The target was the mRNA interferase ChpB from Pediococcus, possibly a single domain of it.

Target sequence: MKKLTNGNKLYEQGDLVWINFSPTEGHEQRGRRPALVFSIADTQKIDGVMLVLPITSTKNYRSLSIKINTPDVYGKVLVDQVKTIDPSSEERDVEYIGTCPNDVFDAVDDLFDQLIHK

Starting nanobody: QVQLVESGGGSVQAGGSLRLSCAASGNTFSIVSMGWFRQAPGKEREGVAALIIPIGKTYYADSVKGRFTVSLDNAKNTVYLQMNSLKPEDTALYYCAAATNGIFLPKNGGDDDDYWGQGTQVTVSA

Backbone model:
């Protein structure tokens, strides 16, 4: 795991991570789920943030999603639900899992490109 | 609510070609990807090719890249698999699949949430 010069962890594009997406109350773990780090590492160096795509294993209908199945992560990458995350936030509690398979990342990137360009 | 009907399987000598067809019917508006999987005796089912319908992008297993082409006739809701330069190793039961809940890729799909055809046998003799 690479680190920034201030000692905070640096996440790379294509990393799979655990993130708290909602506040936890007491010992509650609601909203903690895997996510795909979608932005390049420079966004963290410049502004201290990264863009992530949440991953869900729920059976709810999700047409703009790409299936992912690795030893550590199973579900669907939600391509239309990008979020900005401060990875140094203790409340977000970001934790590295592994690396997204290249074919999954490429499909996510291709679909995302279609959502933001005419 | 989606039904898939495959056709075009058969026997061919190595180096030959076959074209598989898969017609989708029912609630086809919800389909976001279609593709082909295969299973040889004693082996796990593996993805062969997939098409992401909203963007028209195709993905292939490494073992078939350059030899197989997946395509879609949108007006007929029919996906095709053109198989060229066939090898004995391509012998398998070929399944059409369609996804309405998350896009599958050759390596990352083909589960209980998808719709499946009955399969069509492809046999390639040396």
């Amino acid at each position: 795991m690479k680190k920034l010069t201030n000692g905070n962890k640096l996440y790379e594009q294509g990393d799979l991570v655990w993130i708290n997406f909602s506040p936890t109350e007491g010992h509650e773990q609601r909203g903690r789920r895997p996510a795909l780090v979608f932005s390049i590492a420079d966004t963290q160096k410049i502004d201290g943030v990264m863009l992530v795509l949440p991953i869900t294993s729920t059976k709810n209908y999700r047409s703009l999603s790409i299936k992912i199945n690795t030893p550590d992560v199973y579900g669907k990458v939600l391509v239309d639900q990008v979020k900005t995350i401060d990875p140094s936030s203790e409340e977000r509690d970001v934790e590295y899992i592994g690396t997204c398979p290249n074919d999954v990342f490429d499909a996510v990137d291709d679909l995302f490109d279609q959502l933001i360009h005419k | 609510q989606v039904q898939l009907v495959e056709s075009g399987g058969g026997s061919v000598q190595a180096g030959g070609s076959l074209r598989l067809s898969c017609a989708a019917s029912g609630n086809t508006f919800s389909i976001v990807s279609m593709g082909w999987f295969r299973q040889a005796p004693g082996k796990e089912r593996e993805g062969v090719a997939a098409l992401i319908i909203p963007i028209g992008k195709t993905y292939y297993a490494d073992s078939v890249k350059g030899r197989f082409t997946v395509s879609l006739d949108n007006a007929k809701n029919t996906v095709y698999l053109q198989m060229n330069s066939l090898k004995p190793e391509d012998t398998a039961l070929y399944y059409c699949a369609a996804a309405t809940n998350g896009i599958f890729l050759p390596k990352n799909g083909g589960d209980d949430d998808d719709y499946w055809g009955q399969g069509t046998q492809v046999t390639v003799s040396a």

The site comprised a basic loop and strand region (K59 to N69, with Y74 and K76) and a helical face mixing acidic residues (D103, D106, D110) with nonpolar ones (V104, A107, L111). Both chains were numbered sequentially, without an antibody scheme. All structures and binding outcomes were predicted computationally, and none was measured. Each variant was made from, and compared with, the best design at that point (the parent).

## Variant 1: N108S

Binder N108, in CDR3, rested against target K67 and V104. The N108S variant was predicted to bind more strongly than the parent and replaced it. Serine kept the K67 contact and made a backbone hydrogen bond to target N69, while binder L105 gained target I66. The smaller side chain may have let the loop settle closer.

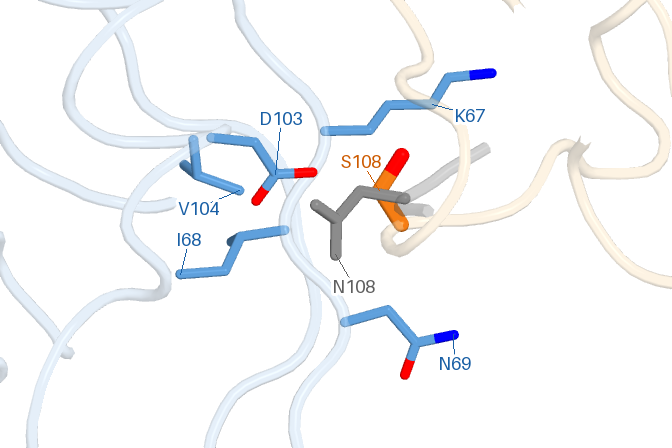
N108S near target K67, N69 and V104, with the old side chain gray, the new one orange and target residues blue. Throughout, dashed lines are the polar contacts of just the one model drawn; the discussion ignores those that don't recur across predictions.

## Variant 2: G102S

G102, in CDR3, shared a backbone hydrogen bond with target R62. With G102S, the modelled binder appeared to hold just as tightly, and the parent was retained. Serine bonded to target S65 and touched K67 and K76, but binder N101 lost target Y61 and R62, perhaps cancelling the gain.

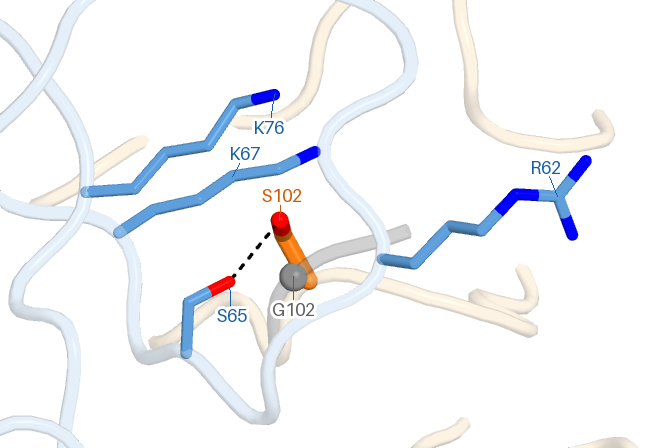
G102S among target R62, S65, K67 and K76.

## Variant 3: K107E

K107, in CDR3, lay against target D103. The K107E variant was predicted to associate far less readily than the parent. No reliable complex emerged, although repulsion from D103 was a plausible cause in this parent.

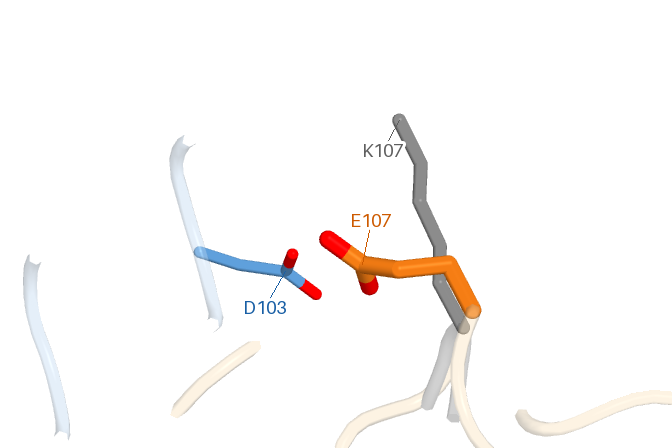
K107E overlaid on the parent's pose beside target D103.

## Variant 4: I55T+G102E

I55, in CDR2, contacted target D110, L111 and Q114, and binder G102 bonded to the target R62 backbone. This variant was computed to bind more weakly. Threonine retained only D110, glutamate touched target K76, and binder N101 lost contacts with target K59, Y61 and R62. Either change could have been responsible.

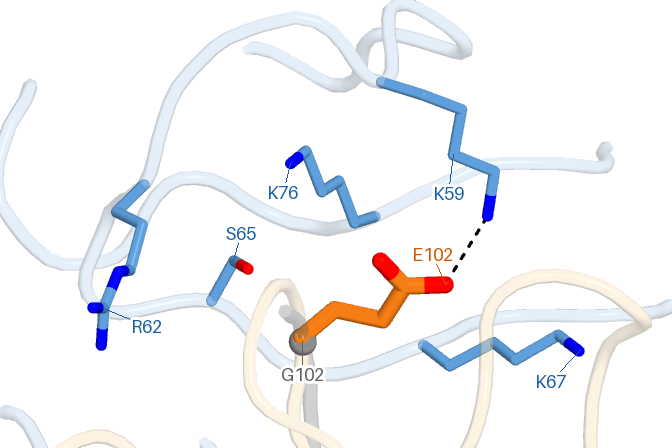
G102E with target K59, R62 and K76.

## Variant 5: N101D+S108R

N101, in CDR3, hydrogen-bonded to target K59, R62 and K76 and touched Y61, while binder S108 engaged target K67 and N69. With N101D+S108R, predicted binding was far less tight. The binder could not be placed confidently, leaving the cause unresolved, though arginine beside K67 may have been repelled.

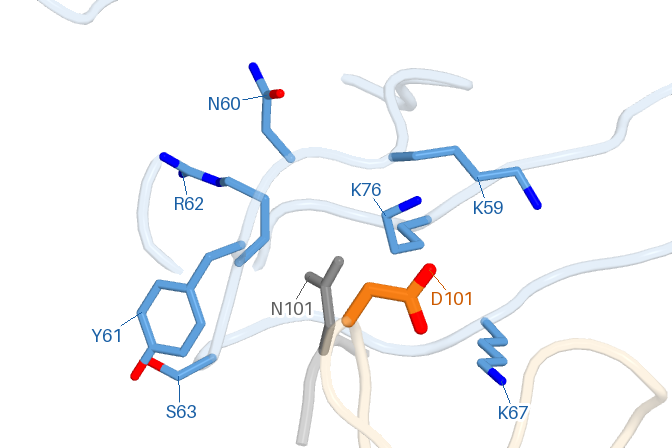
N101D near target K59, Y61, R62 and K76.

## Variant 6: D111R

D111, in CDR3, formed a salt bridge with target K67. The D111R variant was expected to associate far less readily. Its placement was uncertain, but the reversal presumably turned attraction to the lysine into repulsion.

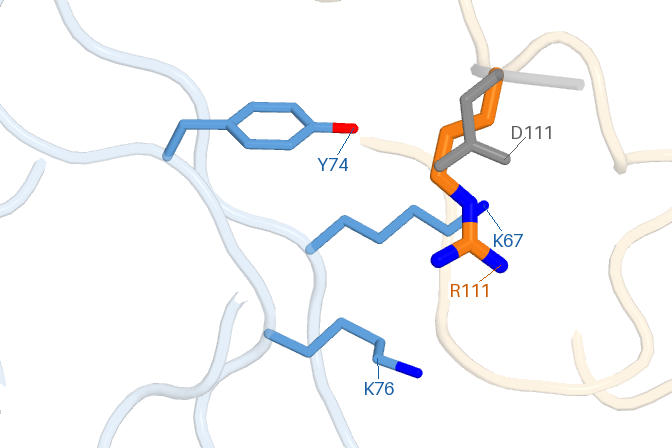
D111R overlaid on the parent's pose near target K67, Y74 and K76.

## Variant 7: D112W+D113Q

In CDR3, D112 formed a salt bridge with target K59, which binder D113 only grazed. The variant was predicted to bind far more weakly, and yielded no dependable structure. Lost negative charge or the bulk of tryptophan could have accounted for this.

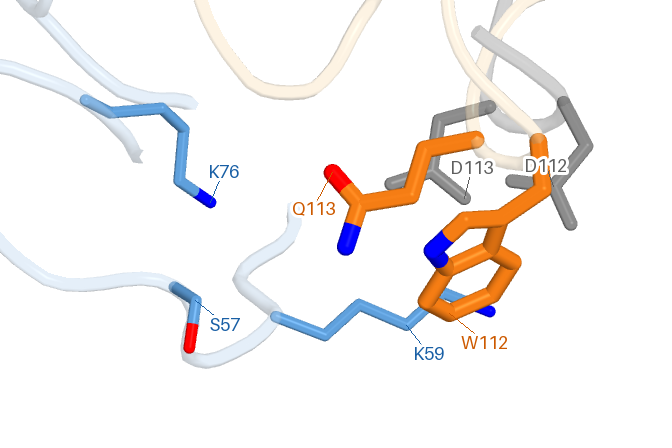
D112W+D113Q near target S57, K59 and K76.

## Variant 8: G102N+G109S

Of these CDR3 glycines, G102 bonded to the target R62 backbone and G109 brushed target K67. With G102N+G109S, the modelled binder appeared to hold far less tightly. No trustworthy contacts were available to explain this; the added side chains may have disturbed the loop's shape.

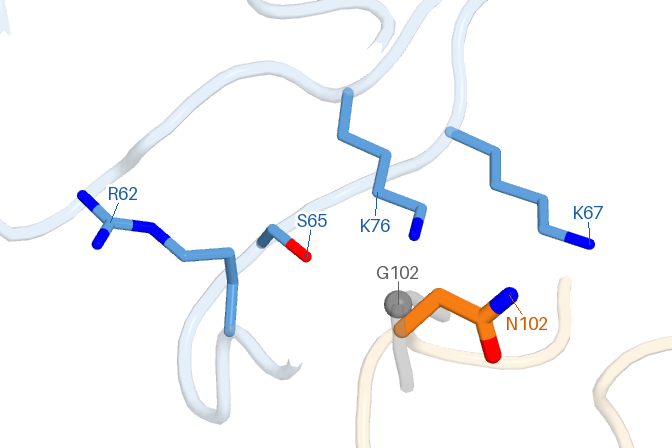
G102N among target R62, S65, K67 and K76.

## Variant 9: Y59E+S108T

Y59, in CDR2, lay on target A107 and hydrogen-bonded to D110, while binder S108 met target K67 and N69. The variant was computed to associate far less readily. Glutamate sat near the like-charged D110, threonine contacted A107, and binder L105 lost target I66. Repulsion and a displaced CDR3 may both have contributed.

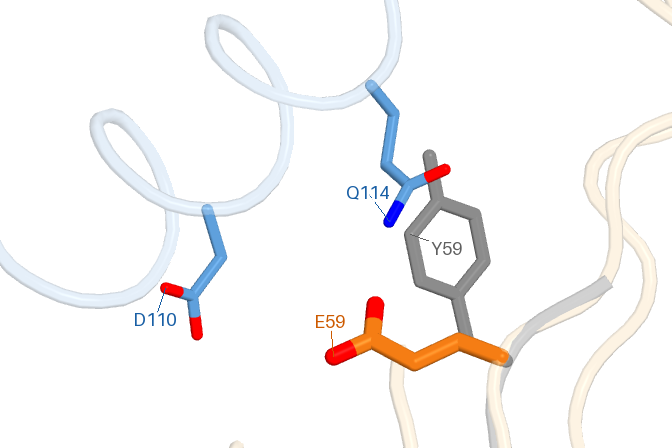
Y59E near target D110 and Q114, with the parent overlaid on the variant's pose.

## Variant 10: D111L

D111L replaced the binder aspartate paired with target K67. This variant was predicted to bind far more weakly than the parent. Leucine still touched K67 and also target Y74, so packing apparently could not replace the salt bridge. Together with D111R, this pointed to a need for negative charge.

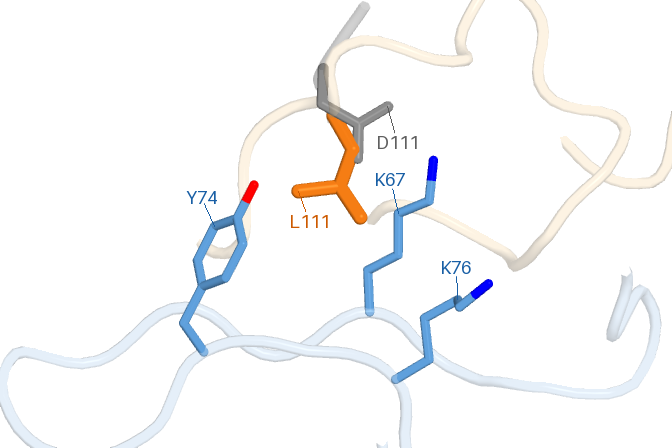
D111L beside target K67, Y74 and K76.

## Variant 11: L105T+S108M

L105, in CDR3, nestled among target I66, D103, V104 and A107, and binder S108 contacted target K67 and N69. With L105T+S108M, computed binding was far less tight, and the complex was poorly defined. Threonine may have underfilled the largely nonpolar patch, or methionine may have crowded the loop.

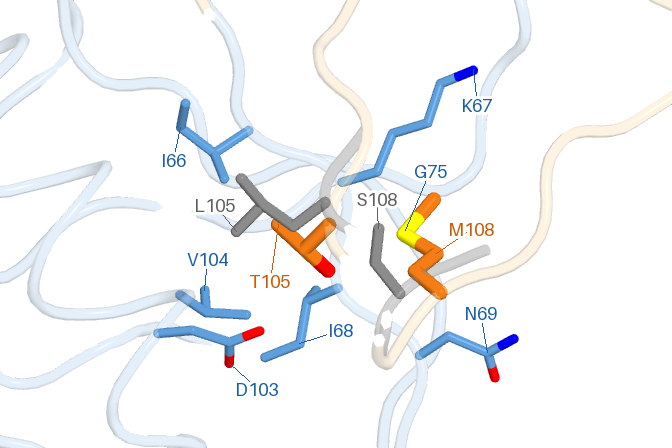
L105T+S108M overlaid on the parent's pose near target I66, K67, N69 and V104.

## Variant 12: I55V+G109A

Binder I55 lay against target D110, L111 and Q114, whereas binder G109 scarcely reached target K67. The variant was predicted to associate far less readily. No reliable structure explained so large an effect from such small changes. Both variants altering G109 fared poorly, suggesting a role for glycine's backbone freedom, but neither isolated it.

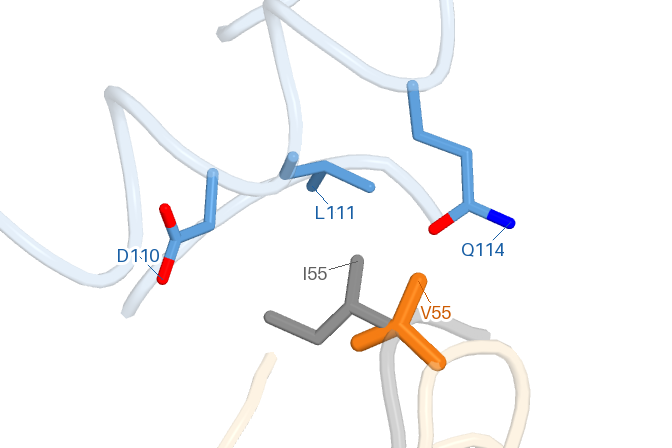
I55V overlaid on the parent's pose near target D110, L111 and Q114.

## Variant 13: I55R+G102S

Binder I55 contacted the target helix at D110, L111 and Q114, and binder G102 bonded to target R62. This variant was predicted to bind more strongly and became the parent. Arginine formed salt bridges with target D110 and D113 and touched Q114, while serine again engaged target S65, K67 and K76. Binder K57 lost its bridge to D110, and binder N101 its bonds to target K59 and K76. Because G102S alone had been neutral, the gain probably arose from arginine complementing the acidic helix, possibly aided by serine.

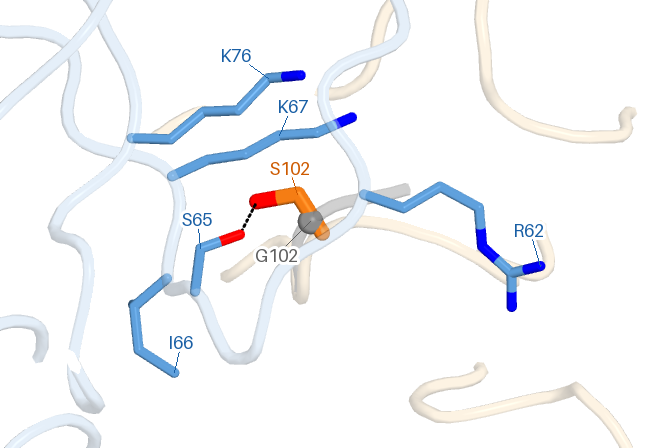
G102S with target S65, I66, K67 and K76.

## Variant 14: T100V+K107E

In this parent's CDR3, T100 only grazed target R62, and K107 only grazed target N69. With T100V+K107E, the modelled binder appeared to hold more tightly, and both changes were kept. Valine made a backbone hydrogen bond to R62, and glutamate rested on target P101 despite the nearby negative charge of D103. Binder D113 gained target K59, while binder R55 lost its bridge to target D113. K107E alone had been very unfavorable earlier, so either valine compensated or the altered parent accommodated glutamate differently.

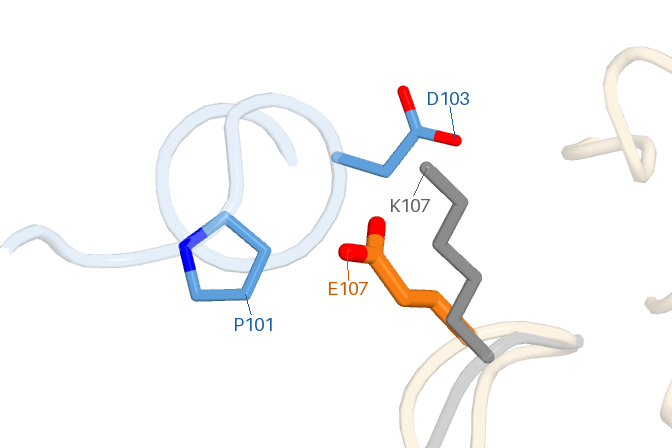
K107E beside target P101 and D103.

## Variant 15: Y59I+F104Y

Binder Y59 now covered target D103, D106 and A107, hydrogen-bonding to the latter two, while F104 in CDR3 brushed target K67. The variant was expected to associate far less readily and could not be positioned reliably. Losing the ring and hydroxyl of Y59 was a plausible cause, although F104Y could not be excluded.

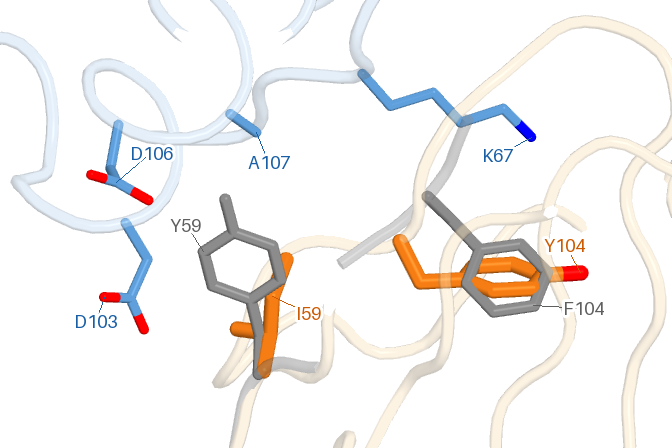
Y59I+F104Y overlaid on the parent's pose near target K67, D103, D106 and A107.

## Variant 16: S102L+D111G

Binder S102 bonded to target S65 and touched K67, while binder D111 paired with K67 and bonded to target Y74. This variant was computed to bind far more weakly, with no convincing arrangement of the complex. The result matched the other losses of D111, though leucine would also have removed serine's side-chain hydrogen bonding.

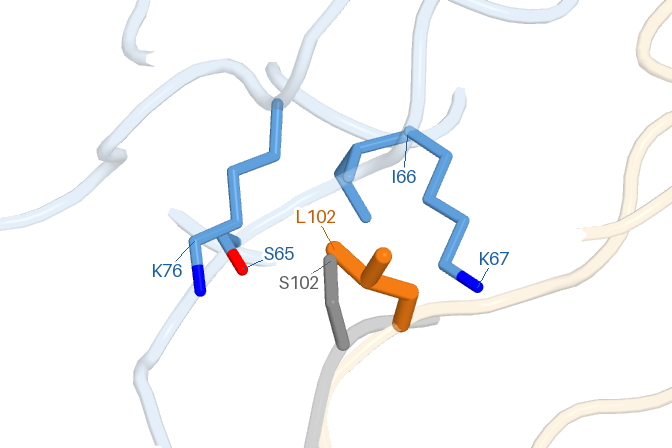
S102L overlaid on the parent's pose near target S65, I66, K67 and K76.

## Final design and target preferences

The best design was variant 14, carrying I55R+T100V+G102S+K107E+N108S. It was predicted to bind far more strongly than the starting nanobody, with a confidently modelled interface.

Final sequence: QVQLVESGGGSVQAGGSLRLSCAASGNTFSIVSMGWFRQAPGKEREGVAALIIPRGKTYYADSVKGRFTVSLDNAKNTVYLQMNSLKPEDTALYYCAAAVNSIFLPESGGDDDDYWGQGTQVTVSA

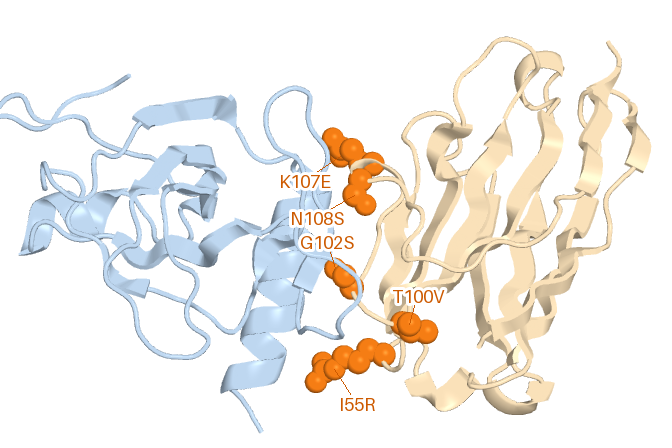
The final complex, with the target pale blue, the binder pale orange and side chains differing from the start as orange spheres.

The predictions favored a CDR3 that followed the target strand and matched its charges. Binder I103, never varied, paired its backbone with target S65 and K67, and binder L105 covered the nonpolar patch around target I66 and V104. Binder D111 and D114 paired with target K67, and binder D112 with target K59, the evidence being clearest for an acid at 111. Small polar serine suited position 108 and was tolerated at 102. V100 and E107 were supported only as a pair.

Against the acidic helix, the models favored a CDR2 with basic residues at 55 and 57 and tyrosine at 59. They disfavored removing the charge of D111 and, on the weaker evidence of combined changes, replacing binder Y59, L105, G109 or D112, or placing side chains larger than serine at 102 or 108.